Interviewer: The target is the Miro domain of rat mitochondrial Rho GTPase 2: RSVLMCKVLGARGVGKSAFLQAFLGHSLGEARDRDAPEKLPTHTINTVRVSGQEKYLILCEVNADSLLDTSLDTTCDVACLMFDSSDPETFVQCATIYKRYYMDGQTPCLFISSKADLPEGVAPPGLSPAEFCRRHRLPAPASFSCLGPAQSSIDVFTQLATMATF

The starting nanobody, numbered sequentially along its chain, is: EVQLVESGGGLVQPGGSLRLSCAASGFDIDKYIMSWVRQAPGKGLEWVAVIFRDDILIDYVDSVKGRFTISRDNAKKSLYLQMNSLRAEDTAVYYCARHSYDSSRRRFYLDVRGQGTLVTVSS

Co-folded model of the target and the binder:
């Protein structure tokens, strides 16, 4: 019934496309063939259940490089800031996006770490993702892995839709 | 030939203010992540403040937030720490630090630190 927009922001190569692909298969298999997941050039649309209500969630991929030079529209119902846990430079880019576009606004933000199967990189002192999120009163970073969504007790798509709703 | 030299430390009463300066030579400070770290007597190093290459990402440890301000002047190749409302627990040697990124090892590391400047907050 309601449609929620999530912008997925981050550096090239952190796993944004894989995240959108995983969302194609997120539907819990209810018999709603006319509401099948849809992938457009930069968008993936699927249903998600929030407090027993079905909602449409749109994930829109945004390249971090395009945010450096212009006043691109960063408006969304929830922002997903995706970084590669093995490369702390990608977190630095996400933190910069957060401070530039979202810190003083009302849009909920969730940091998502990817590639947890690789060795974790070394952040500058005081700038680990968990500590940054704590200091800025943000949710702790959620994990996403192509290999392990079934092992996680946290459904990040439902989390994003819930944050966008409330 | 890369050097960082801190100055501006001294003795100050609680509630007072100091401004620390860090003069950089041999490099452009706007191309690096720069920080202030401190070491209290008998303790390890504690990160205090960081400023990124574009001046947008600036952050502080909780204990100094609202009291300290990091800044830099790229033309003078200088980094600053304005310290207000000083407390006894701020007593430490303060160091200016440069951080580099090793893309092959995917790590940030402190590659240059000055000799430090002593700040003593005491009645």

All structures and binding outcomes here are predictions, with no measurements behind them.

Does the binder swap Phe108→Tyr help or hurt?

Designer: It helps predicted binding slightly. Either ring at this CDR3 position lies against target Pro88, Glu89, Ala123 and Pro124, and the backbone pairs with target Val122. Tyrosine loses touch with target Val92 but adds a hydrogen bond to Glu89, which may explain the small gain. This variant becomes the template, the design on which new swaps are made and against which they are judged.

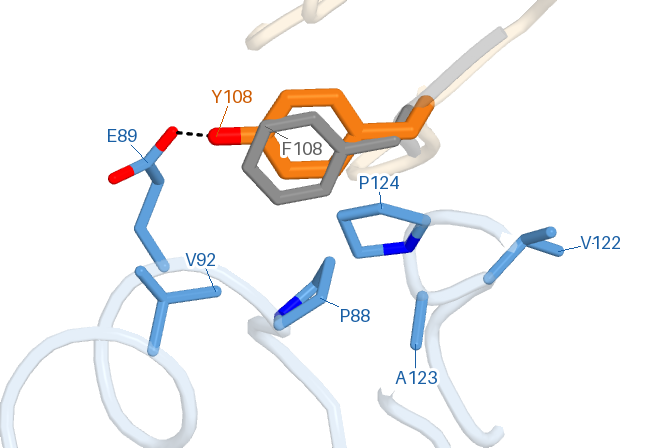
Phe108→Tyr near target Pro88, Glu89, Val92 and Pro124, with the old side chain gray, the new one orange and target residues blue. Only one of the repeated predictions is pictured each time, with dashes for its possible hydrogen bonds; some don't hold up in repeat predictions, and the text doesn't count them.

Interviewer: Would you keep the Ile33→Val variant or drop it?

Designer: Keep it; predicted binding improves. In CDR1, isoleucine touches target Pro124, whereas the shorter valine has no lasting target contact. Binder Val50 picks up target Leu127, but the contacts don't clearly explain the gain. Val33 joins the template.

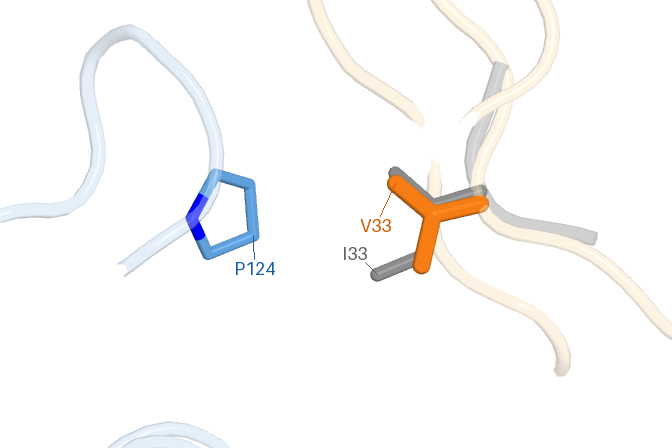
Ile33→Val beside target Pro124.

Interviewer: A variant with Val33→Met, His99→Tyr and Leu110→Met binds about as well as the template. True or false?

Designer: False; it is predicted to bind far better. Unlike valine, Met33 reaches a hydrophobic patch of target Val92, Pro124 and Leu127. In CDR3, Tyr99 rests on target Pro125 as histidine does, and position 110 stays off the target. Binder Asp59 also gains a salt bridge to target Lys99, while binder Phe52 loses target Pro124 and Leu127. Methionine's flexible, nonpolar chain plausibly suits the patch, but the swaps come together, so none gets sole credit. All three enter the template.

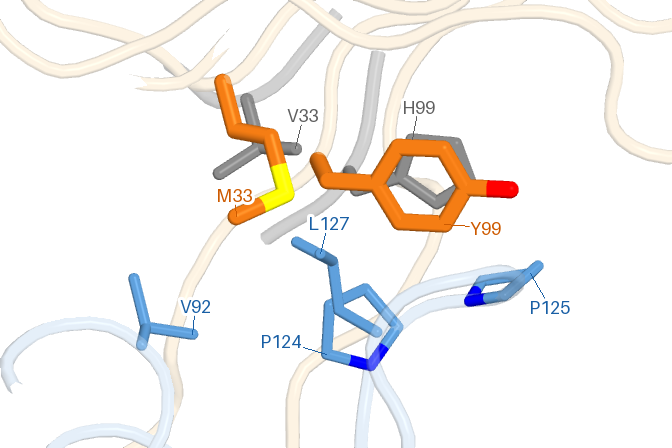
Val33→Met and His99→Tyr with target Val92, Pro124, Pro125 and Leu127.

Interviewer: How does Arg107→Tyr fare against the template?

Designer: About equally in the predictions. Both residues at this CDR3 position lean on target Val122, suggesting that the contact needs no positive charge. Neighboring binder Arg106 loses its backbone bond to Val122 and gains a salt bridge to target Asp87. The template stays unchanged.

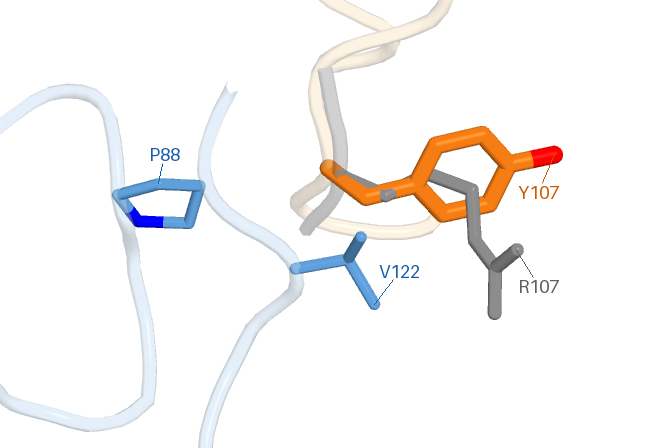
Arg107→Tyr near target Pro88 and Val122.

Interviewer: Is the Arg107→Met variant worse at binding than the template?

Designer: No, its computed binding is equivalent. Methionine also touches target Val122, so several kinds of side chain seem to offer enough nonpolar surface. Binder Asp62 loses its salt bridge to target Arg134 at no evident cost. The template keeps Arg107.

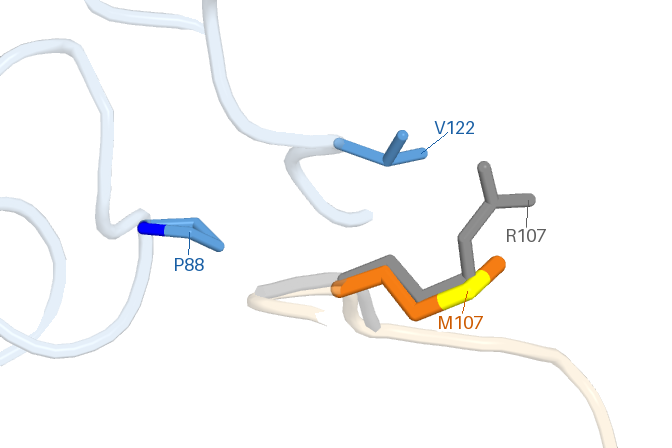
Arg107→Met near target Pro88 and Val122.

Interviewer: Do Asp30→Asn, Tyr32→His and Ser104→Gly together help or hurt?

Designer: Neither, by prediction. Positions 30 and 32 in CDR1 and 104 in CDR3 have no persistent target contact before or after, which probably explains it. None is carried forward.

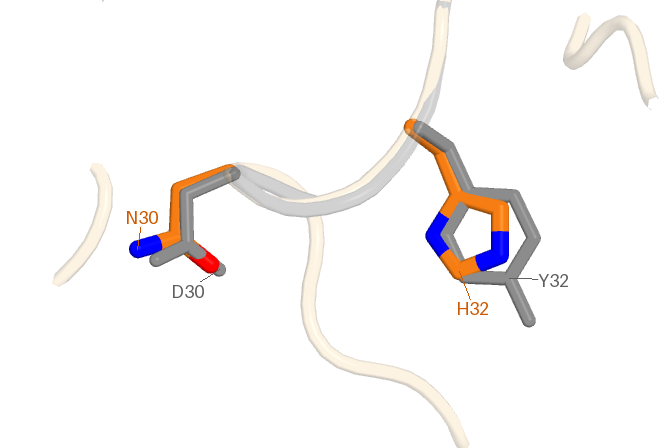
Asp30→Asn and Tyr32→His, with no target residue close enough to draw.

Interviewer: Would you keep or drop Met33→Leu?

Designer: Either way; predicted binding hardly shifts. Leucine retains target Pro124 but misses Val92 and Leu127. Spanning the whole patch therefore appears unnecessary, a reason not to credit the earlier large gain to methionine's reach alone. Met33 stays.

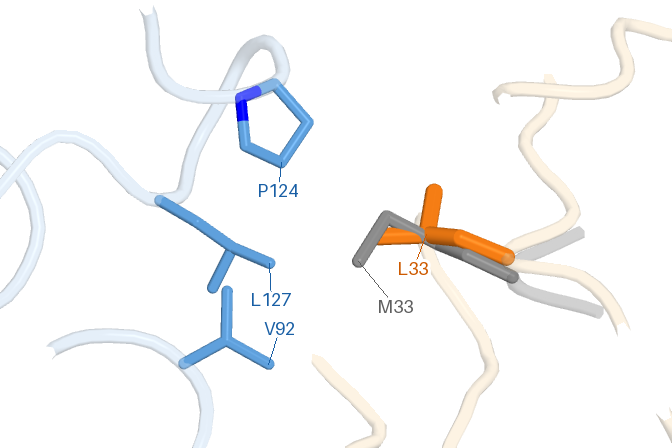
Met33→Leu with target Val92, Pro124 and Leu127.

Interviewer: Combining Tyr99→Ile, Tyr101→Ile and Arg107→Tyr leaves binding about the same. True or false?

Designer: False; the variant is predicted to bind worse. Binder positions 99 and 107 still meet target Pro125 and Val122, respectively. Tyr101, also in CDR3, hydrogen-bonds to target Asp87 and covers Pro88 and Glu89; isoleucine loses the bond and only grazes that pair. This is a plausible cause, especially as Arg107→Tyr alone is neutral, but no variant isolates it. The template stands.

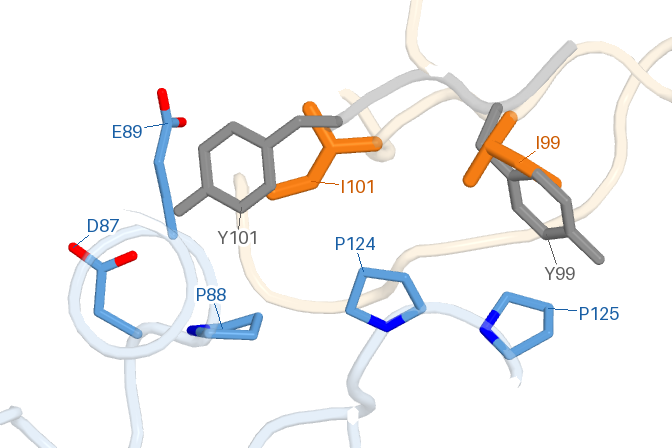
Tyr101→Ile and Tyr99→Ile with target Asp87, Pro88, Glu89 and Pro125.

Interviewer: Briefly, how does the Ile58→Asp variant compare with the template?

Designer: It fares far worse in predicted binding. This CDR2 position keeps its backbone hydrogen bond to target Lys99, and aspartate even adds a salt bridge to it. However, binder Met33 loses target Val92 and Leu127, and binder Arg53 loses target Thr96. Isoleucine may support the local fold in a way a small, charged residue cannot. A new salt bridge is no guarantee of improvement, and Ile58 stays.

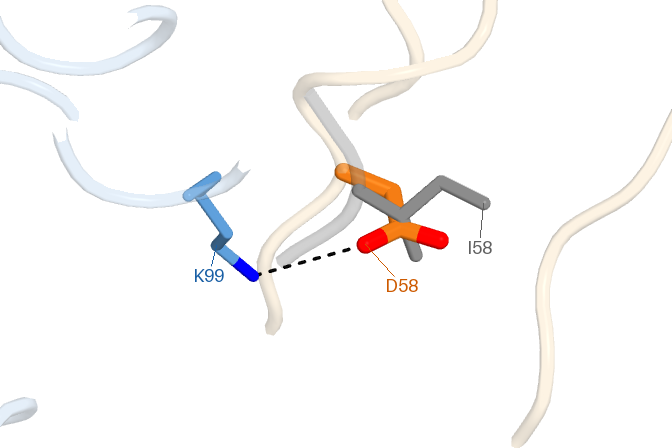
Ile58→Asp beside target Lys99.

Interviewer: Does Arg106→Lys make binding worse?

Designer: No, it is predicted to be equivalent. This CDR3 arginine forms a salt bridge with target Asp84 and a hydrogen bond with Ser86. Lysine pairs with target Asp87 instead and preserves the backbone bond to target Val122. One acidic partner may substitute for another. The template retains arginine.

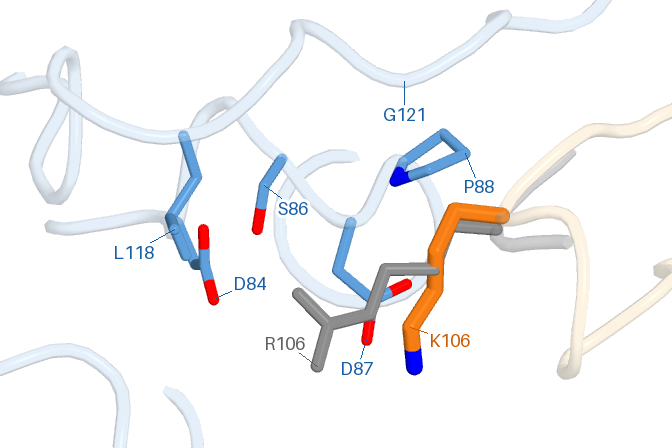
Arg106→Lys near target Asp84, Ser86 and Asp87.

Interviewer: Does Met33→Phe help or hurt?

Designer: It hurts predicted binding. Phenylalanine reaches target Val92, Pro124 and Leu127 just as methionine does, but binder Arg53 loses target Glu89 and Thr96, and binder Ile56 loses target Lys99. The rigid, bulky ring may displace CDR2, though the contacts don't establish that. The swap is dropped.

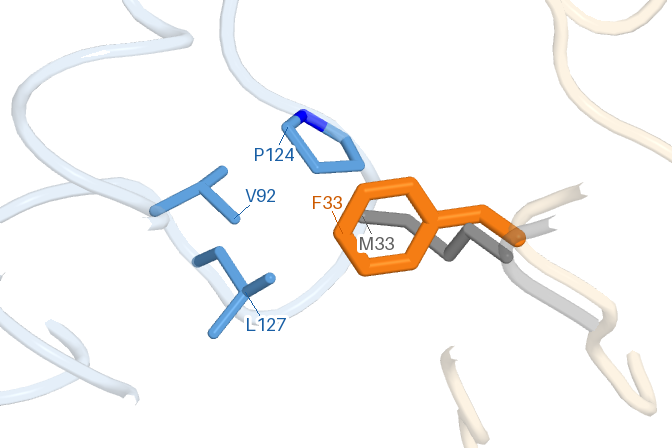
Met33→Phe with target Val92, Pro124 and Leu127.

Interviewer: Would you keep a variant with Asp28→Thr, Phe52→Tyr and Ser104→Gly, or drop it?

Designer: Either would do; modelled binding is about the same. Binder positions 28 and 104 remain off the interface, and either ring at position 52 in CDR2 sits against target Val92. The added hydroxyl finds no target partner, and the template is unchanged.

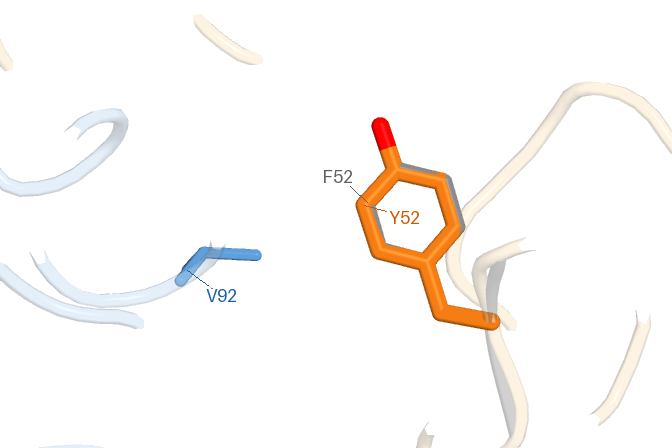
Phe52→Tyr beside target Val92.

Interviewer: The Tyr99→Trp variant and the template bind about equally. True or false?

Designer: True, as predicted here. Tryptophan keeps target Pro125 and extends to Pro124, while binder Asp59 and Tyr108 lose some packing against target His136 and Glu89, respectively. The larger ring brings no apparent net benefit, so Tyr99 stays.

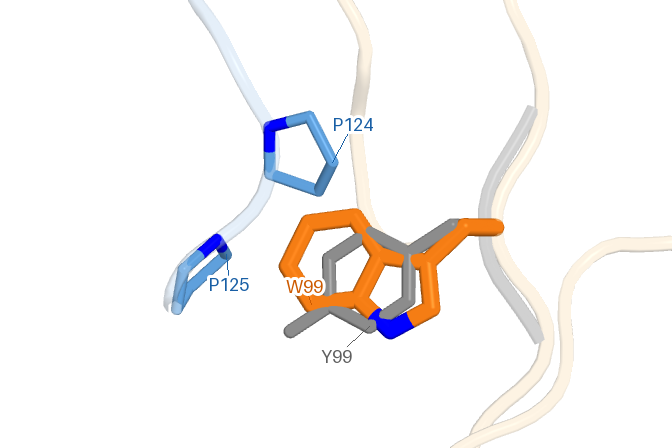
Tyr99→Trp with target Pro124 and Pro125.

Interviewer: How would you sum up Tyr99→Leu against the template?

Designer: Its expected binding is about equal. Leucine also holds target Pro125 and adds Pro124, suggesting that these prolines accept nonpolar surface without an aromatic ring. Binder Tyr108 loses its hydrogen bond to target Glu89, so that bond seems dispensable here. The template keeps Tyr99.

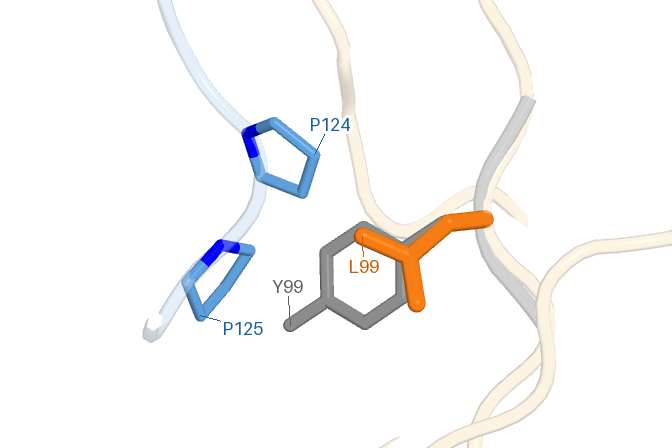
Tyr99→Leu with target Pro124 and Pro125.

Interviewer: Is the Arg106→His variant a worse binder than the template?

Designer: No, the two are predicted to be equivalent. Histidine gives up the salt bridge to target Asp84, but stays against Ser86 and Asp87 and hydrogen-bonds to the Ser86 backbone. The backbone pairing with target Val122 survives too. A full positive charge appears optional, though Arg106 remains in the template.

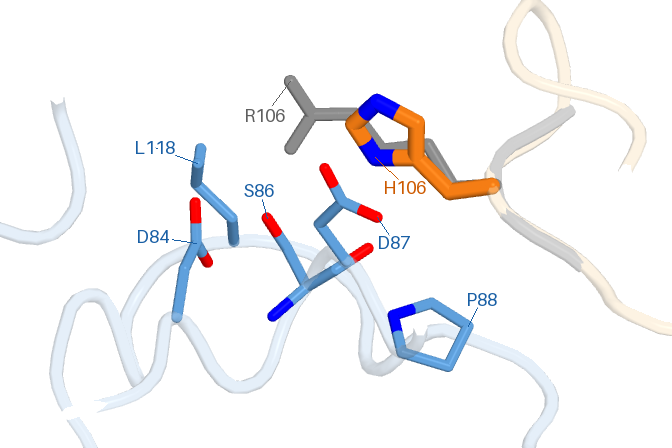
Arg106→His near target Asp84, Ser86 and Asp87.

Interviewer: Taken together, do Ile56→Val, Arg106→Ser and Tyr108→Phe help or hurt?

Designer: They hurt computed binding. In CDR2, Val56 preserves isoleucine's contacts with target Thr96, Lys99 and Arg100. Binder Ser106 keeps the backbone bond to target Val122, but loses the Asp84 salt bridge and the packing against Ser86 and Asp87. Binder Phe108 lacks the hydroxyl that bonds to target Glu89, and binder Met33 slips off target Val92 and Leu127. These losses may add up, but the blame can't be assigned to one swap. None is kept.

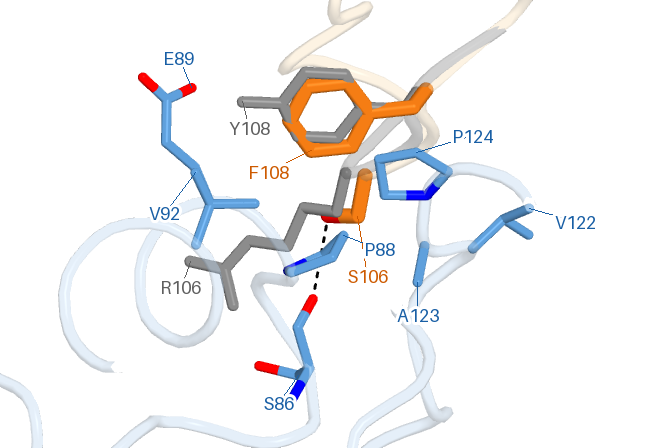
Tyr108→Phe and Arg106→Ser with target Ser86, Pro88, Glu89 and Val122.

Interviewer: Would you keep or drop Arg53→Val?

Designer: Either way; predicted binding holds about level. This CDR2 position loses its salt bridge to target Glu89 but keeps target Thr96, and both Val53 and binder Phe52 now touch target Leu67. The new hydrophobic contact may offset the lost charge pair. The template keeps Arg53.

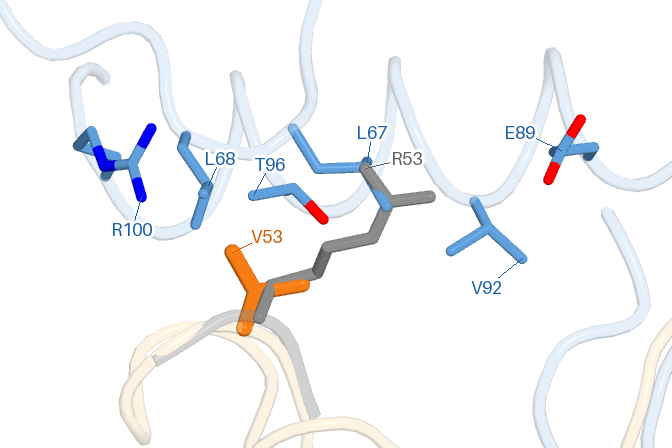
Arg53→Val near target Leu67, Glu89 and Thr96.

Interviewer: Which design comes out best overall?

Designer: The template carrying Ile33→Met, His99→Tyr, Phe108→Tyr and Leu110→Met, which is predicted to bind far better than the starting nanobody, with a confidently modelled interface.

Its sequence is: EVQLVESGGGLVQPGGSLRLSCAASGFDIDKYMMSWVRQAPGKGLEWVAVIFRDDILIDYVDSVKGRFTISRDNAKKSLYLQMNSLRAEDTAVYYCARYSYDSSRRRYYMDVRGQGTLVTVSS

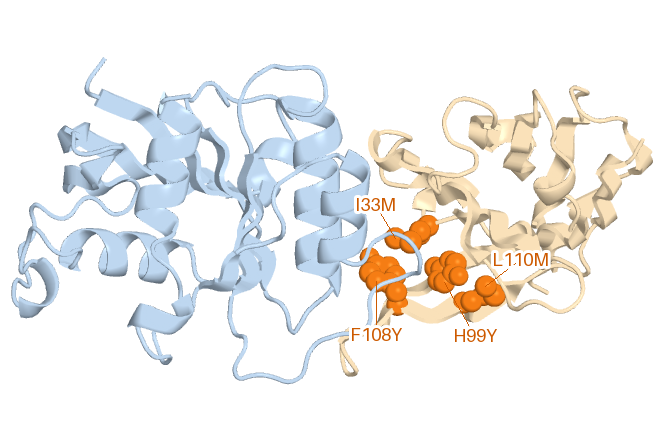
The whole final complex, with the target pale blue, the binder pale orange and side chains that differ from the start as orange spheres.

Interviewer: What does this target want from a binder?

Designer: The predictions favor nonpolar cover for target Val92, Pro124, Pro125 and Leu127. That means methionine or leucine at binder position 33 and tyrosine, tryptophan or leucine at 99, alongside the rings of binder Phe52 and framework Trp47.

Around target Asp87, Pro88 and Glu89, they favor tyrosines at binder positions 101 and 108, offering both a ring and a hydroxyl. The evidence for 101 comes from a combined variant, however, and the advantage at 108 is slight. Binder positions 106 and 108 also hold target Val122 through backbone hydrogen bonds. Arginine, lysine or histidine serves at 106, and arginine, tyrosine or methionine at 107.

In CDR2, position 53 accepts arginine or valine, while Ile56 and Leu57 lie along the target helix bearing Lys99. Binder Asp59 pairs with target Lys99 and Arg135, and binder Asp62 with target Arg134, though no variant replaces either acid.

Above all, the predictions argue against trading binder Ile58 for aspartate. They also disfavor phenylalanine at 33 and the combinations that shrink Tyr101 to isoleucine or Arg106 to serine. A swap can preserve or add contacts at its own position and still weaken predicted binding, so judge it across the whole interface.